Student: The target is a lumazine-binding protein from Pseudomonadota, and the site spans a helical face and a nearby strand.

Target sequence: MTTTATASQPTCDAEQSEVLKPIEQYFLGHARDDAAPMRLAFLPTAHIESMRDGVFTSWPLDVYCERFKGTPAADEADRRRTVDWIDIGGLSAAAKITLVHGPVTFTDYFVLLKTADGWKIANKAFHGRPS

Starting nanobody: QVQLQESGGGSVQAGGSLTLSCAASGYTRSTIYMGWFRQAPGKENEGVAAISRSGSLITYADSVKGRFTISRDNAKDTVYLRMNSLKPEDTAIYYCASLNAFGLGPGGAEYWGQGTQVTVSS

Predicted complex (target, then binder):
Amino acid sequence: MTTTATASQPTCDAEQSEVLKPIEQYFLGHARDDAAPMRLAFLPTAHIESMRDGVFTSWPLDVYCERFKGTPAADEADRRRTVDWIDIGGLSAAAKITLVHGPVTFTDYFVLLKTADGWKIANKAFHGRPS
Amino acid sequence: QVQLQESGGGSVQAGGSLTLSCAASGYTRSTIYMGWFRQAPGKENEGVAAISRSGSLITYADSVKGRFTISRDNAKDTVYLRMNSLKPEDTAIYYCASLNAFGLGPGGAEYWGQGTQVTVSS
């Protein structure tokens, strides 16, 4: 006998796992310095955006992906990547990510959309700070 | 803090099967990647299998491919290692670990369980 009739808990756990899939591809892209997982993680229309020293930077996905050359960082074993939270509202979601990449710690905020091919990152806004 | 507790170890004859379980407790949000490692007497710790939280990223050591299967049940915060076609060389203490990075390198592990013995007799 079911004590609650809500499907939100099993549906929530299953949907969180689905939202994690593009995020895990994003982590793999960083770990391997590899554009292919990045292209699986993001919508083709995605932009990666930040403010640094008063300057706005916006990279379309293709430009962002040119940064990944297949040469993992020498300190990859010391790098850490965590999902701080995921918030799902129907076919959209947001996530906060922390990346400790050597001397710089990044905070990423993702907005994500559920597409026919699964969840994709629609935009990344980020900020880097000294670790 | 994350606490990891392995179970399911034991003695079997070669060709037999065992399933190991690893129950995680504490702040399990940080357990994105989980893995199994093993250490035979006098040998270095060796990565056996790793899995991402979604289950979409899985890797195995070459020595266990096709025989071992890693899986997880996030509702129970539990990771499993189903071991089939066991060989005497699989004899080791098996450890569950949470990982900072996806892979089989022991340097990526952050929290370790206490270990469970698997003994495979010829």

How are the swaps judged?

Tutor: Every structure and outcome here comes from interface predictions, with no affinity measured. Each step alters the working design, the best nanobody so far, and is compared with it. Numbering runs sequentially along each chain.

Student: What does L57A do?

Tutor: Predicted affinity is far lower. In the binder's CDR2 loop, Leu57 rests against target Glu24 and Leu28. With alanine no reliable pose emerges, perhaps because a methyl group cannot cover that surface.

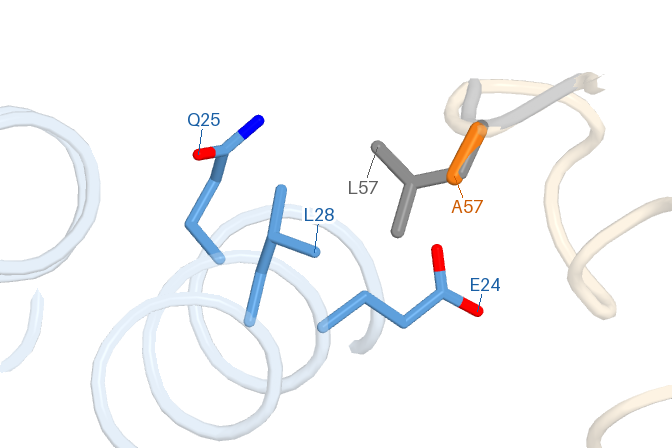
L57A overlaid on the earlier pose, with the old side chain gray, the new one orange, and target Glu24, Gln25 and Leu28 blue. The close-ups each come from a single predicted structure, whose polar contacts are dashed; the discussion ignores those that don't recur across predictions.

Student: And S30N with G108R?

Tutor: Predicted affinity rises, and both swaps join the working design. In CDR3, Gly108 has no lasting contact, whereas arginine forms a salt bridge with target Glu76 and a hydrogen bond to its backbone. In CDR1, Asn30 now grazes target Val83, and Ile32 gains contact with target Phe27. The charge pairing plausibly helps, though neither swap is tested alone.

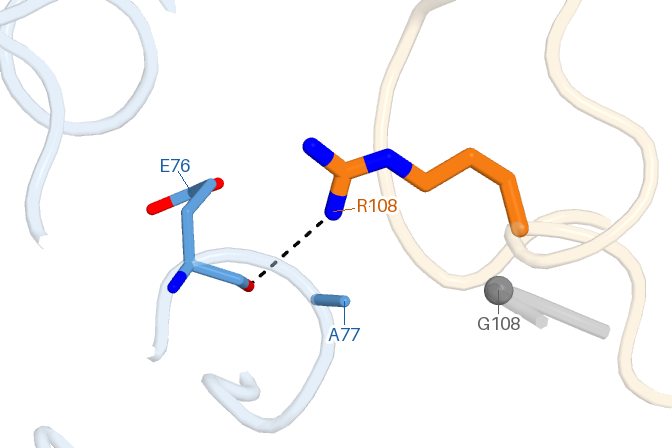
G108R with target Glu76 and Ala77.

Student: What about R108Y?

Tutor: It sharply lowers predicted affinity. Tyrosine cannot reproduce the salt bridge to target Glu76, and the binder's placement becomes uncertain. Since glycine here allows a pose, the bulky ring may also fit poorly.

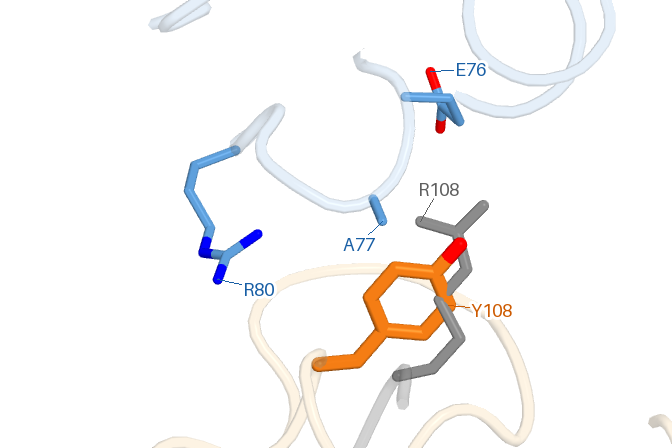
R108Y with target Glu76, Ala77 and Arg80.

Student: How do S54M and F102I fare together?

Tutor: Predicted affinity is much lower, with no dependable pose. Binder Ser54 lies against target Lys21 and hydrogen-bonds to Glu24 through both backbone and hydroxyl, while CDR3's Phe102 only brushes target Leu28 and Arg32. Methionine may suit that polar spot badly, but either swap could be responsible.

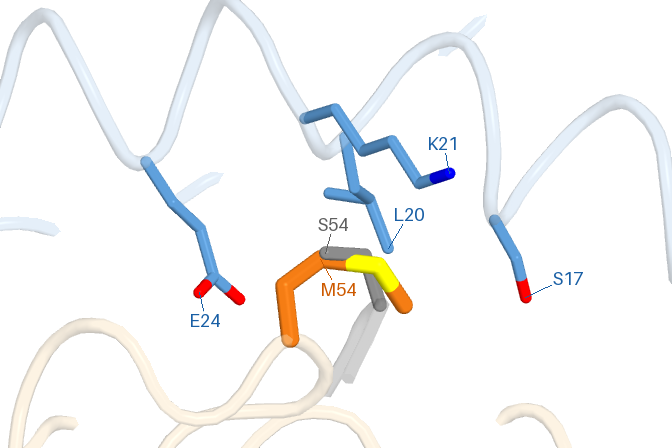
S54M with target Ser17, Leu20, Lys21 and Glu24.

Student: Y33K with S52Y?

Tutor: The pair gives far lower predicted affinity. Binder Ser52 nestles against target Glu24 and hydrogen-bonds to it, and CDR1's Tyr33 lightly touches target Glu24 and Phe27. The variant cannot be placed reliably, possibly because a ring at 52 crowds the glutamate.

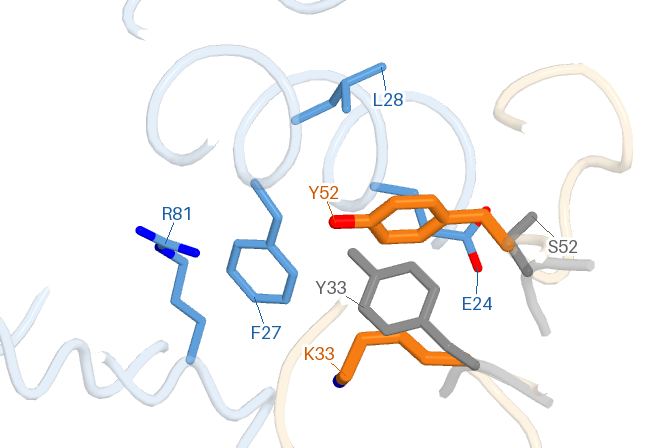
S52Y and Y33K with target Glu24, Phe27, Leu28 and Arg81.

Student: And S52N alone?

Tutor: Predicted affinity falls steeply, and the pose is unresolved. Asparagine can donate hydrogen bonds too, so the link to target Glu24 seems to depend on serine's short reach and geometry.

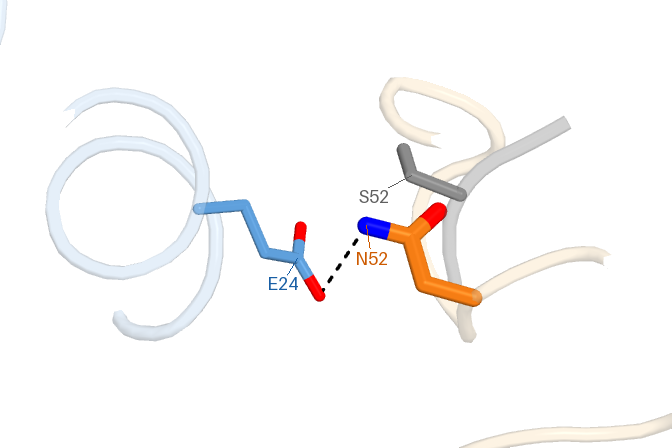
S52N with target Glu24.

Student: What happens with N100T in CDR3?

Tutor: Predicted affinity is higher, so the working design takes Thr100. Both side chains lean on target Arg80, and binder Ile32 loses its contact with target Phe27. These contacts don't explain the gain.

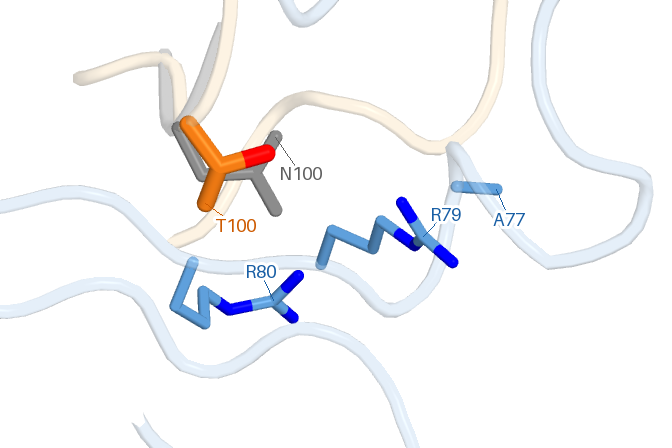
N100T with target Ala77, Arg79 and Arg80.

Student: How about S54R and L57I?

Tutor: This step has much lower predicted affinity and no trustworthy pose. Binder Ser54 sits against target Ser17 and Lys21 while bonding to Glu24, and binder Leu57 covers target Leu28. Arginine might repel the lysine, or isoleucine's earlier branch might spoil the packing.

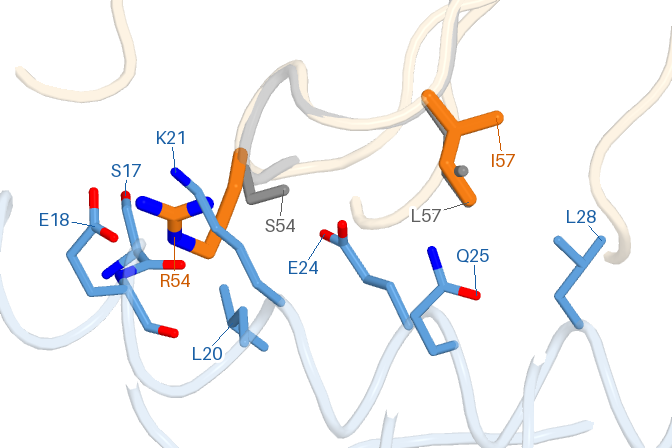
S54R and L57I overlaid on the earlier pose, near target Ser17, Lys21, Glu24 and Leu28.

Student: T100S together with R108A?

Tutor: Predicted affinity is lower. Binder Ser100 keeps the contact with target Arg80 and adds a hydrogen bond, and binder Ile32 picks up target Val83. However, Ala108 gives up what is by now only a faint contact with target Glu76, and binder Phe102 stops packing against target Leu28. The losses may outweigh the new bond.

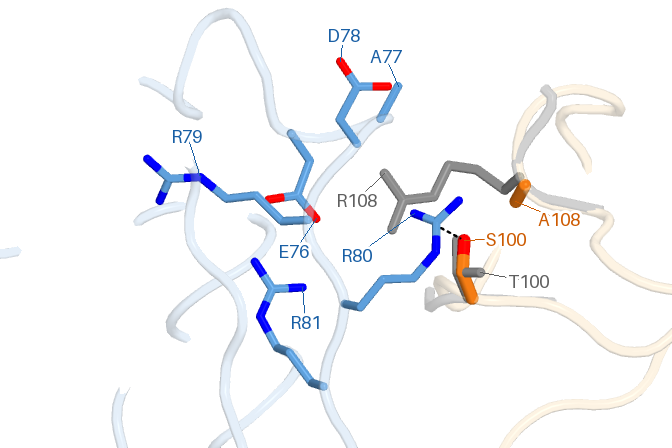
T100S and R108A with the target stretch from Glu76 to Arg81.

Student: What do R53Y and E110L do?

Tutor: They lower predicted affinity greatly, leaving no convincing pose. Binder Arg53 lies along target Leu20, its backbone bonding to Glu24, and binder Glu110 forms a salt bridge with target Arg80. Leucine removes that pairing and tyrosine replaces a flexible chain with a rigid ring, so either could matter.

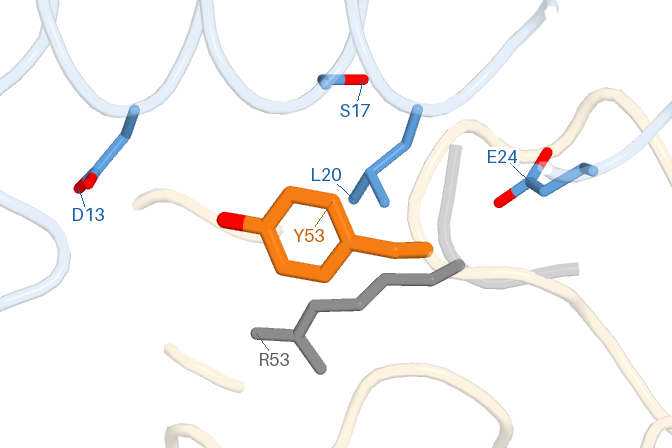
R53Y with target Asp13, Ser17, Leu20 and Glu24.

Student: And Y33F with E110Y?

Tutor: Predicted affinity is about level, so the working design stays. Binder Phe33 packs more fully against target Glu24 and Phe27, Tyr110 trades the salt bridge for packing against target Arg80, and binder Arg29 gains a bond to the backbone of target Asp84. The salt bridge thus looks dispensable, at least in this combination.

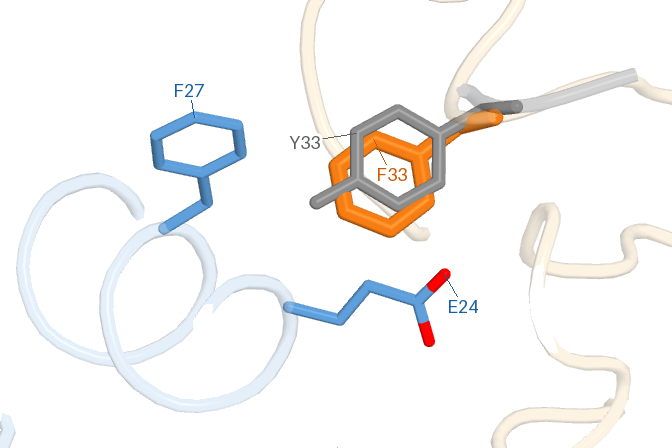
Y33F with target Glu24 and Phe27.

Student: What about S54Y by itself?

Tutor: Predicted affinity drops a long way, and no clear pose remains. Serine's hydroxyl bond to target Glu24 is removed, and the long phenol may not fit beside target Ser17 and Lys21.

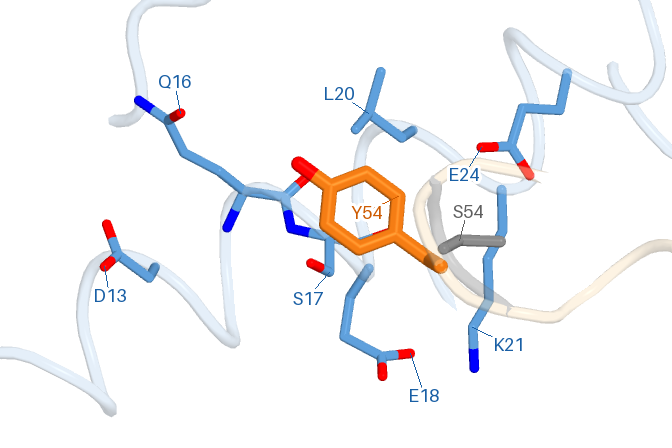
S54Y overlaid on the earlier pose, near target Ser17, Leu20, Lys21 and Glu24.

Student: Y33L with L57F?

Tutor: Far lower predicted affinity follows, with uncertain placement. Binder position 33 loses its ring near target Glu24 and Phe27, while 57 gains one where leucine meets target Leu28. Both new residues are hydrophobic, which suggests that shape matters too.

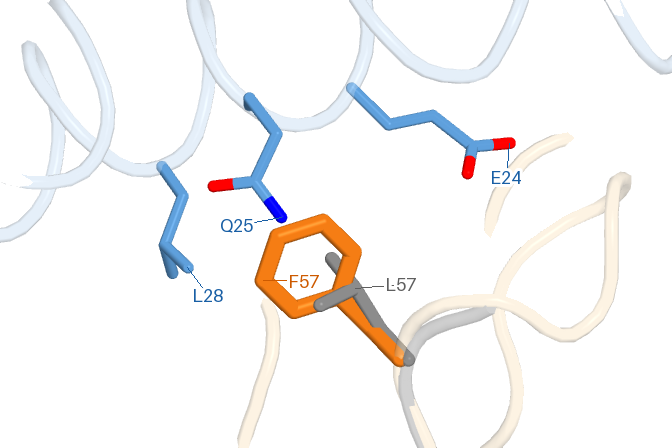
L57F overlaid on the earlier pose, near target Glu24, Gln25 and Leu28.

Student: And Y33M with S56R?

Tutor: Predicted affinity is much lower, without a credible pose. Binder Ser56 touches target Lys21 and hydrogen-bonds to Glu24. Arginine would bring bulk and positive charge beside that lysine, though losing the binder's ring at 33 may contribute.

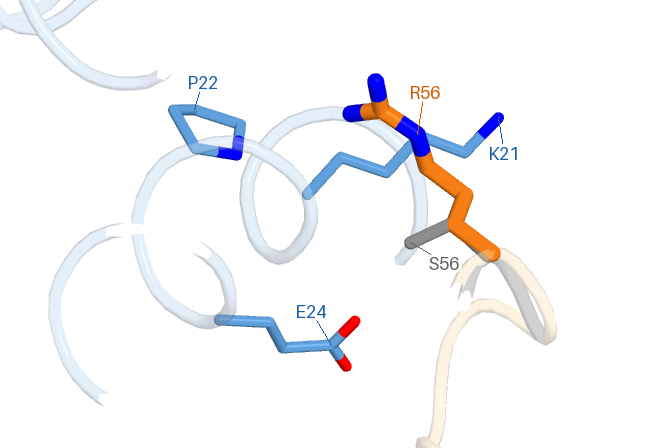
S56R overlaid on the earlier pose, near target Lys21, Pro22 and Glu24.

Student: What do S54H and S56A do?

Tutor: They raise predicted affinity, and both enter the working design. The two serine hydroxyl bonds to target Glu24 disappear, but His54 and Ala56 each bond to it through the backbone. His54 also hydrogen-bonds to the side chain and backbone of target Ser17 and fits against Ser17, Leu20, Lys21 and Glu24. Its compact polar ring may suit this helix, although the swaps share the credit.

The pose shifts as well. Binder Thr28 gains hydrogen bonds to target Asp13, while Thr100's packing and Glu110's salt bridge with target Arg80 are lost, as is Phe102's packing against target Leu28.

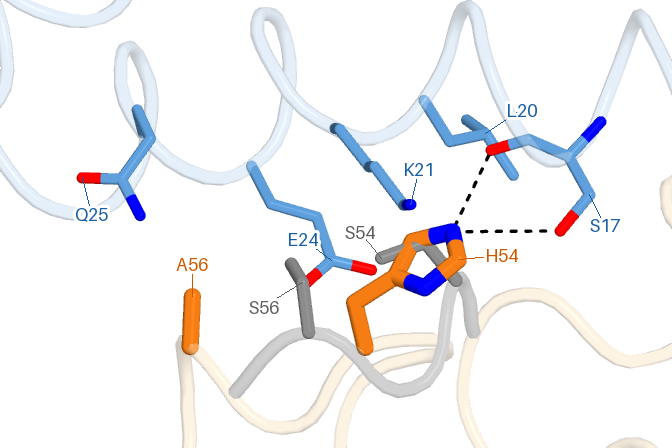
S54H and S56A with target Ser17, Leu20, Lys21 and Glu24.

Student: How about S52D and T100P?

Tutor: Predicted affinity is far lower, and the binder has no settled position. Aspartate puts a negative charge where Ser52 bonds to target Glu24, probably repelling it. Proline may also distort CDR3, where Thr100 skims target Arg81 and Thr82.

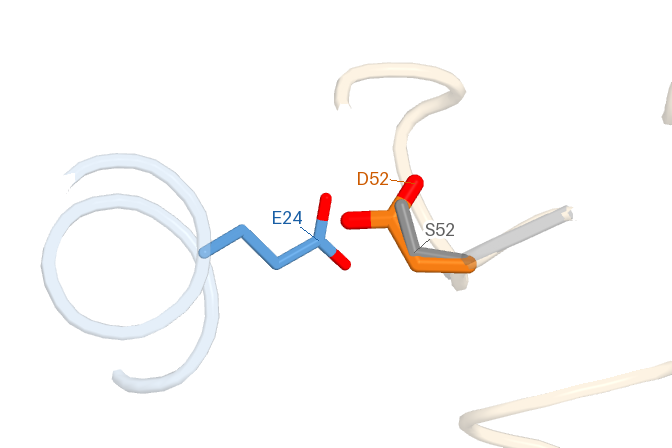
S52D overlaid on the earlier pose, near target Glu24.

Student: And T100G?

Tutor: Predicted affinity falls sharply. Locally little changes, as glycine still grazes target Thr82, though no longer Arg81. Yet binder Thr28 loses its backbone-mediated bonds with target Asp13 and its packing against Ser17. A more flexible CDR3 may unsettle the wider interface.

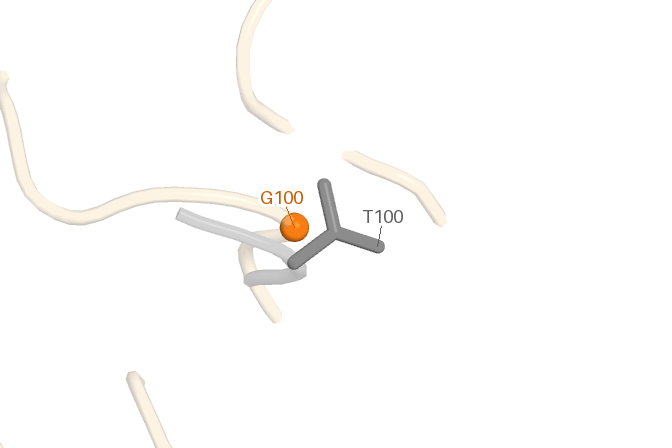
T100G, with no target residue near enough to draw.

Student: Which design comes out best?

Tutor: The one carrying S30N, S54H, S56A, N100T and G108R. Its predicted affinity is far higher than the starting nanobody's, and its interface is modelled with confidence.

Final sequence: QVQLQESGGGSVQAGGSLTLSCAASGYTRNTIYMGWFRQAPGKENEGVAAISRHGALITYADSVKGRFTISRDNAKDTVYLRMNSLKPEDTAIYYCASLTAFGLGPGRAEYWGQGTQVTVSS

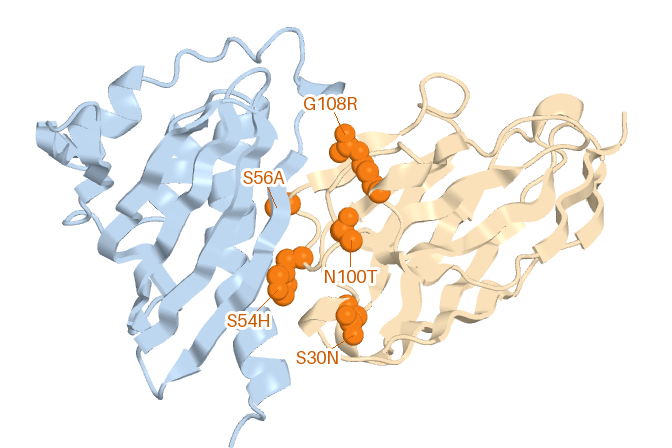
The final complex, with the target pale blue, the binder pale orange and the changed side chains as orange spheres.

Student: So what does this target want from a binder?

Tutor: The predictions favor a CDR2 built around target Glu24, with a small hydroxyl at binder position 52 and backbone bonds from 53, 54 and 56. They favor histidine at 54 paired with alanine at 56, and leucine at 57 over target Phe27 and Leu28.

In CDR1, Thr28 bonds to target Asp13, Ile32 covers target Leu20 and Val83, and an aromatic ring at 33 meets target Phe27. In CDR3, threonine is preferred at 100 despite its light contact, and arginine at 108, which ends up bonding to the backbone of target Ala77 and Arg79, even with the like charge of Arg80 nearby.

The predictions argue against asparagine at binder position 52, tyrosine at 54 or 108, alanine at 57 and glycine at 100. Bulk or negative charge at 52 and arginine at 54 or 56 also look unfavorable, though that evidence comes from paired swaps.